Edits to a minibinder against ribosomal protein eS17

The starting design was an 89-residue helical minibinder, modelled with its second, third and fourth helices against small ribosomal subunit protein eS17 from Thermoplasma acidophilum. All structures and effects on binding described here came from a prediction model, and none was measured in a laboratory.

Target sequence: MGSIRPFNVKRTAEELADKFPNVFGDKFEENKKKLEKMMPDVSKRTINMIAGYITRYAVKKKEKAKREIEENSLN

Starting design: SNELLDLNAEVLREAARAHKEPEFQRQLRIVLDAVAKVKAGGGERRYNMNLLLPMMLIIITELEAVGDSRLADRYYRLRQRTRKEFRAQ

Binder helix 3 ran through the middle of the interface. Its Y47, N50 and L51 met target F7, N8, R11, E15 and L16, while its P54, M55, L57 and I58 covered a mostly nonpolar patch around target F20, V23, M38 and M39. Binder helix 2 lay along target K19, F20 and N22. At the edges, binder E44 formed a salt bridge with target R11, and binder R83 and R87 paired with target D41. Each design was made from the best one so far, called the parent.

1. P54H replaced a helix 3 proline that rested against target M38 and M39. With this edit, the design was likely a far better binder than the parent, and it became the new parent. H54 reached target F7 and L16 while staying against M39, and binder L57 gained contact with target M39. The larger ring probably filled more of this nonpolar patch. Removing a proline may also have eased the helix in this sequence.

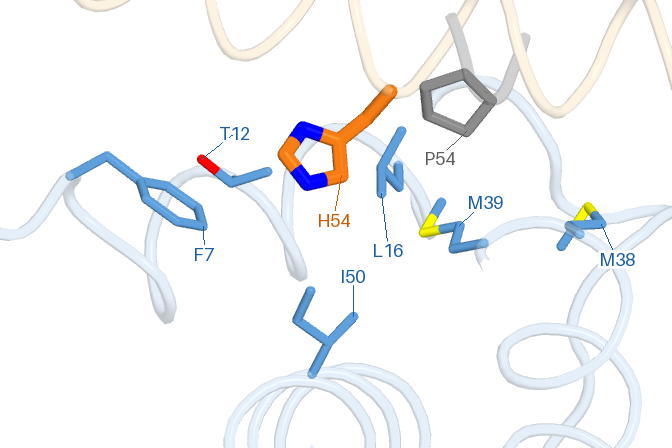
P54H with target F7, T12, L16, M38, M39 and I50, showing the old side chain in gray, the new one in orange and target residues in blue. Here and below, any dashes link polar atoms that lie close in one sampled model; the description keeps to bonds found in a majority of the models.

2. Q27V changed a helix 2 glutamine that lay against target F20. In predicted binding, the advantage went to the parent by a wide margin. The model could not place the variant with confidence, so its contacts could not be read. Valine is shorter and branches close to the backbone, which may have cost both reach and helix stability.

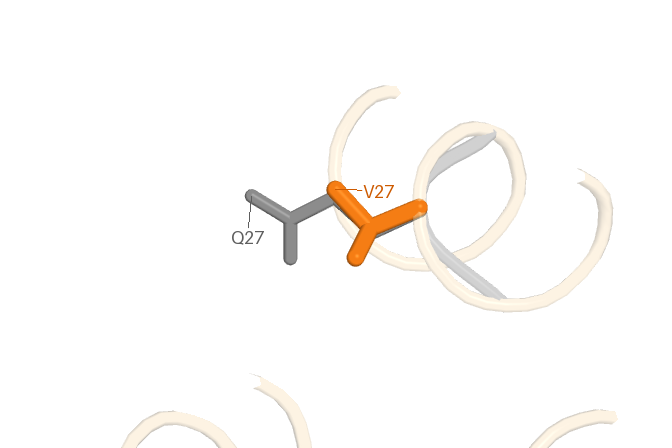
Q27V, with the old binder laid onto the new pose and no target residue near enough to draw.

3. A88Y enlarged a helix 4 residue that had no consistent contact with the target. By the model's reckoning, the variant was about as good a binder as the parent, and the edit was not kept. Y88 found no lasting partner either, although a few contacts shifted elsewhere. The position probably lay too far outside the interface for a ring to matter.

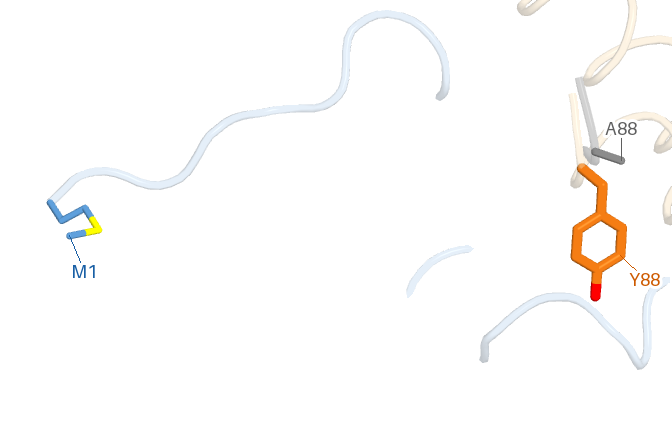
A88Y, shown with target M1.

4. E44W replaced the loop glutamate that paired with target R11. The edit likely made a far poorer binder than the parent and was dropped. No reliable bound arrangement emerged. Tryptophan cannot supply a negative charge, so loss of the salt bridge was a plausible cause, though the added bulk could also have disturbed the loop.

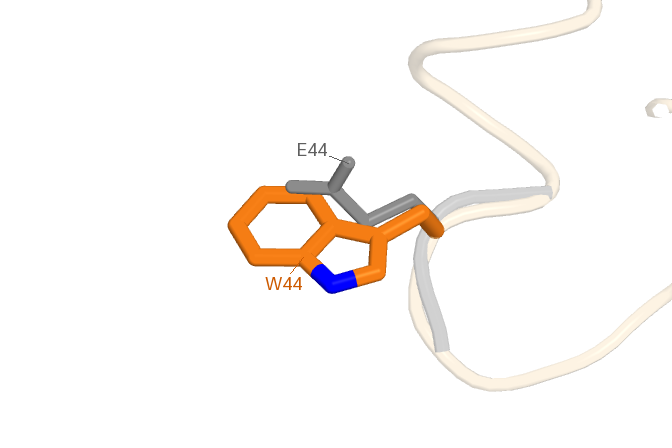
E44W, with the old binder superimposed on the new pose and no target residue within drawing range.

5. L57Q put a polar amide in place of a helix 3 leucine that touched target M39. The computed comparison strongly favored the parent, which was retained. The variant's placement was too uncertain to interpret. Glutamine is costly to remove from water, and a methionine surface probably offered it little in return.

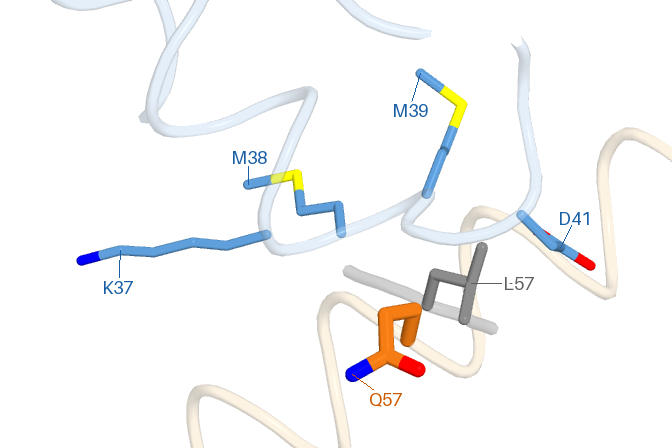
L57Q beside target K37, M38, M39 and D41.

6. A34R lengthened a helix 2 residue that had no regular partner on the target. The model rated the variant a slightly stronger binder, and it became the parent, now carrying P54H+A34R. R34 formed a salt bridge with target E15. Some contacts were lost, including binder H54 with target F7 and binder M55 with target K19, which may explain why the gain was small.

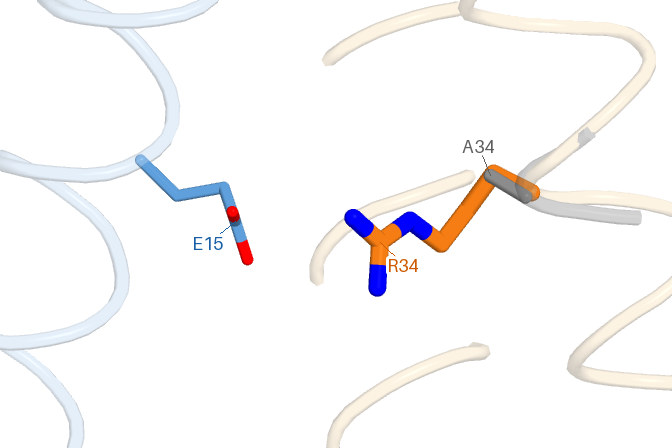
A34R, shown with target E15.

7. L57Q was tried again in the new parent, where the leucine touched target M38 and M39. The result was likely a poorer binder than the parent, and leucine stayed. This time the contacts were readable: Q57 kept target M38 but lost M39. Binder R79 also traded its salt bridge with target D41 for a hydrogen bond to the backbone of target M38. Together with design 5, this suggested that a polar amide suited the methionine patch poorly.

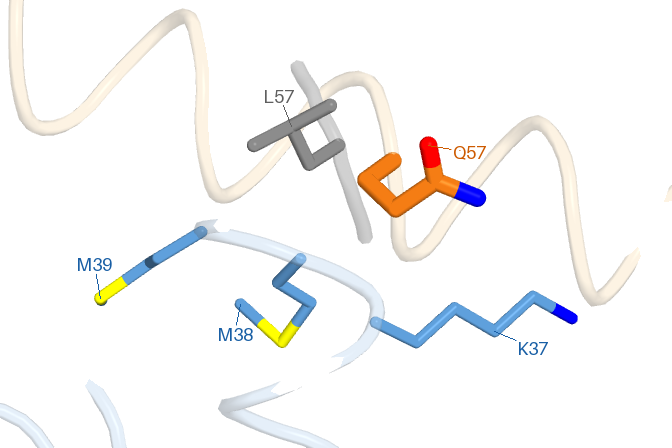
L57Q with target K37, M38 and M39.

8. V31M altered a helix 2 valine that only grazed target F20. The parent held a large advantage in predicted binding and was kept. The model settled on no dependable pose, and so light an original contact did not explain the result. One possibility was that the longer methionine crowded the packing around it.

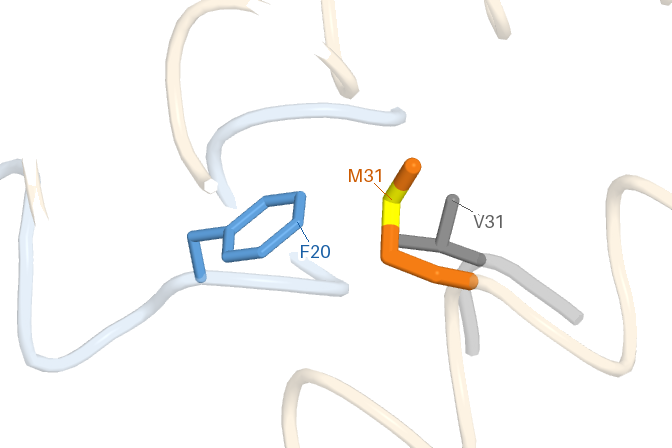
V31M next to target F20.

9. D6N+A36K+R79W changed helices 1, 2 and 4 together. Binder D6 and A36 had no persistent target contacts, whereas R79 formed a salt bridge with target D41. As modelled, the variant was a much weaker binder than the parent, and none of the edits was kept. Its position on the target was uncertain. Losing the charge pair may have contributed, but effects of the other edits on the binder's fold could not be separated from it.

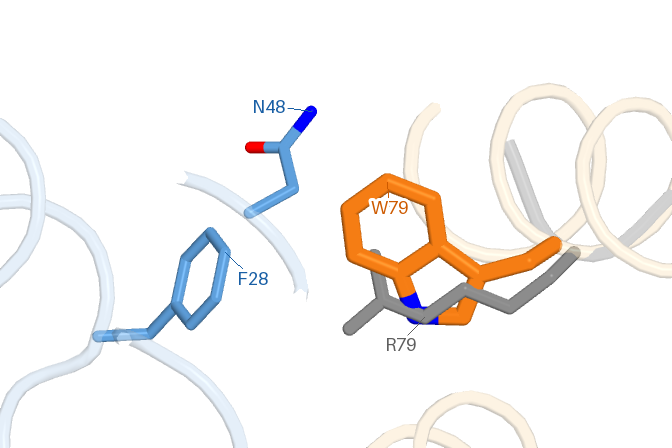
R79W, with the old binder laid onto the new pose and target F28 and N48 drawn.

10. R83L removed a helix 4 arginine that both lay against target D41 and paired with its charge. This likely gave a poorer binder than the parent, so arginine was retained. L83 scarcely reached target D41. Binder R26 also lost its hydrogen bond to the backbone of target K19, while binder R87 picked up target I4. The aspartate appeared to need a long, positively charged partner here.

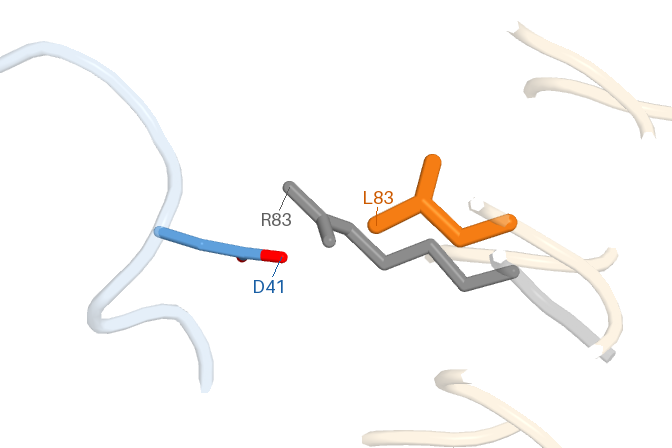
R83L, shown with target D41.

11. I30E+L57V+I58L changed nonpolar residues on helices 2 and 3. Binder I30 had touched target K19 and F20, binder L57 target M38 and M39, and binder I58 target F20, F24 and M38. Predicted binding favored the parent, and the edits were dropped. E30 kept the same neighbors, but V57 lost target M39 and L58 lost target F24. The salt bridge from binder R79 to target D41 also disappeared. Thinner nonpolar packing and a charge beside target F20 were both plausible costs, though no single edit could be blamed.

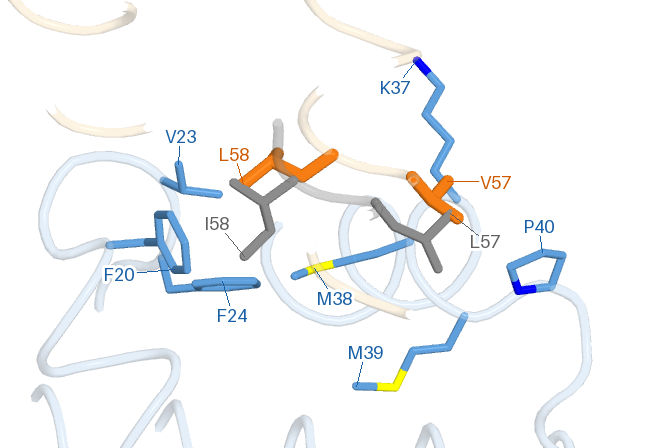
I58L and L57V with target F20, V23, F24, K37, M38, M39 and P40.

12. E23S+I30W+Y47Q also spanned helices 2 and 3. Binder E23 had hydrogen-bonded to target N22, binder I30 had lain against target K19 and F20, and binder Y47 against target R11. The model judged the variant a far weaker binder, and the parent stood. There was no trustworthy pose to inspect. A shortened hydrogen-bonding side chain, extra bulk at position 30 or the missing ring at position 47 could each have contributed.

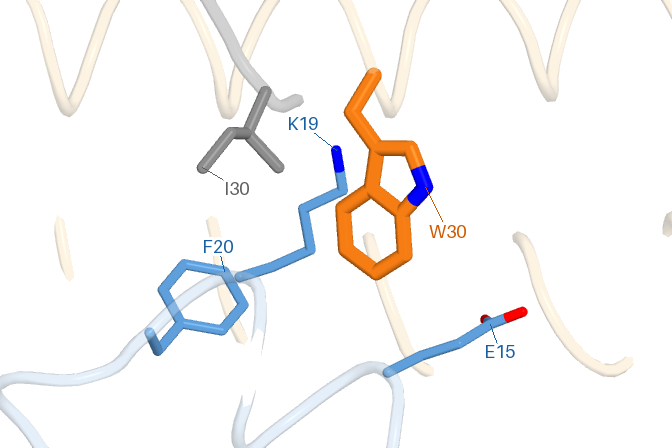
I30W with target E15, K19 and F20.

13. Y47F+H54P+L57Y reworked helix 3 and restored its original proline. Binder Y47 had touched target R11, binder H54 target L16 and M39, and binder L57 target M38 and M39. The combination was likely a far better binder than the parent, and all three edits were carried forward. F47 lay against target N8 and R11, P54 returned to target M38 and M39, and Y57 spanned target K37 and M38. Binder L51 gained target T12, and binder R46 came against target R5 despite their like charges. The tyrosine ring may have offered a broad surface to the methionine and to the lysine's hydrocarbon stem, but credit could not be divided among the edits. Since histidine had improved on proline in design 1, either its value depended on its neighbors or the other edits outweighed its loss.

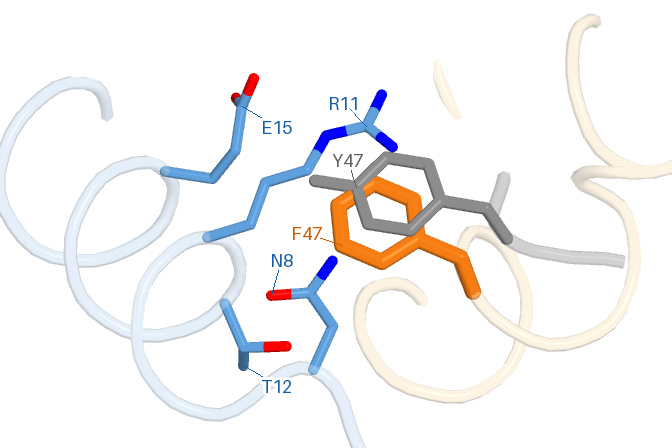
Y47F with target N8, R11, T12 and E15.

14. Y57V shrank the helix 3 residue that lay across target K37 and M38. In computed binding the advantage went to the parent, and tyrosine stayed. V57 held target M38 but no longer reached K37, and binder R83 lost contact with target P40. This single edit supported the idea that reach mattered at position 57, although it did not compare tyrosine with the original leucine.

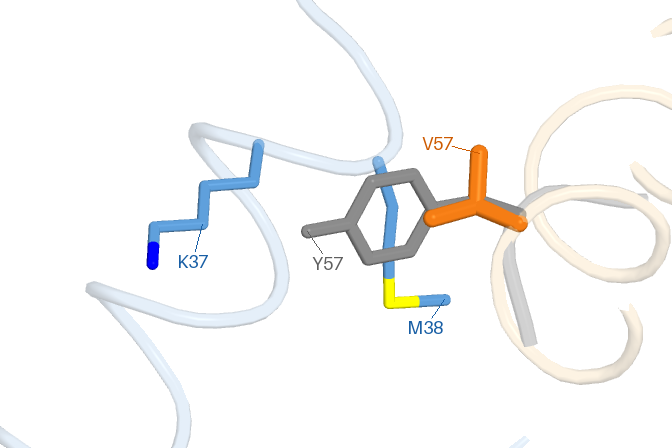
Y57V beside target K37 and M38.

Design 13 was the best overall. It differed from the start by A34R+Y47F+L57Y and was predicted to bind far better, with a confidently modelled interface.

Final design: SNELLDLNAEVLREAARAHKEPEFQRQLRIVLDRVAKVKAGGGERRFNMNLLLPMMYIIITELEAVGDSRLADRYYRLRQRTRKEFRAQ

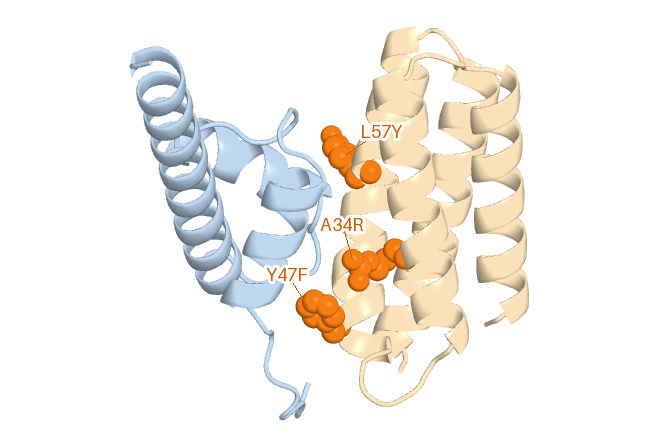
The whole final complex, with the target in pale blue, the binder in pale orange and the side chains changed by A34R+Y47F+L57Y as orange spheres.

The predictions favored a largely nonpolar helix 3 face, with binder L51, M55 and I58 covering target L16, F20, V23 and M38. Binder position 57 suited a large side chain with ample nonpolar surface: tyrosine did better than valine, and leucine better than glutamine. The best design also had an aromatic ring at position 47 against target N8 and R11, though its contribution was never isolated. Position 54 accommodated histidine or proline, with histidine favored in the starting sequence and proline present alongside F47 and Y57. On helix 2, binder Q27 and I30 flanked target F20.

Around that center, the predictions favored complementary charges: binder E44 for target R11, binder R34 for target E15, and helix 4 arginines, notably R83, for target D41. They gave no reward for a ring at binder position 88. They argued against replacing binder E44 or R83 with nonpolar residues, placing a small side chain or a polar amide at position 57, and introducing valine at 27 or methionine at 31 beside target F20.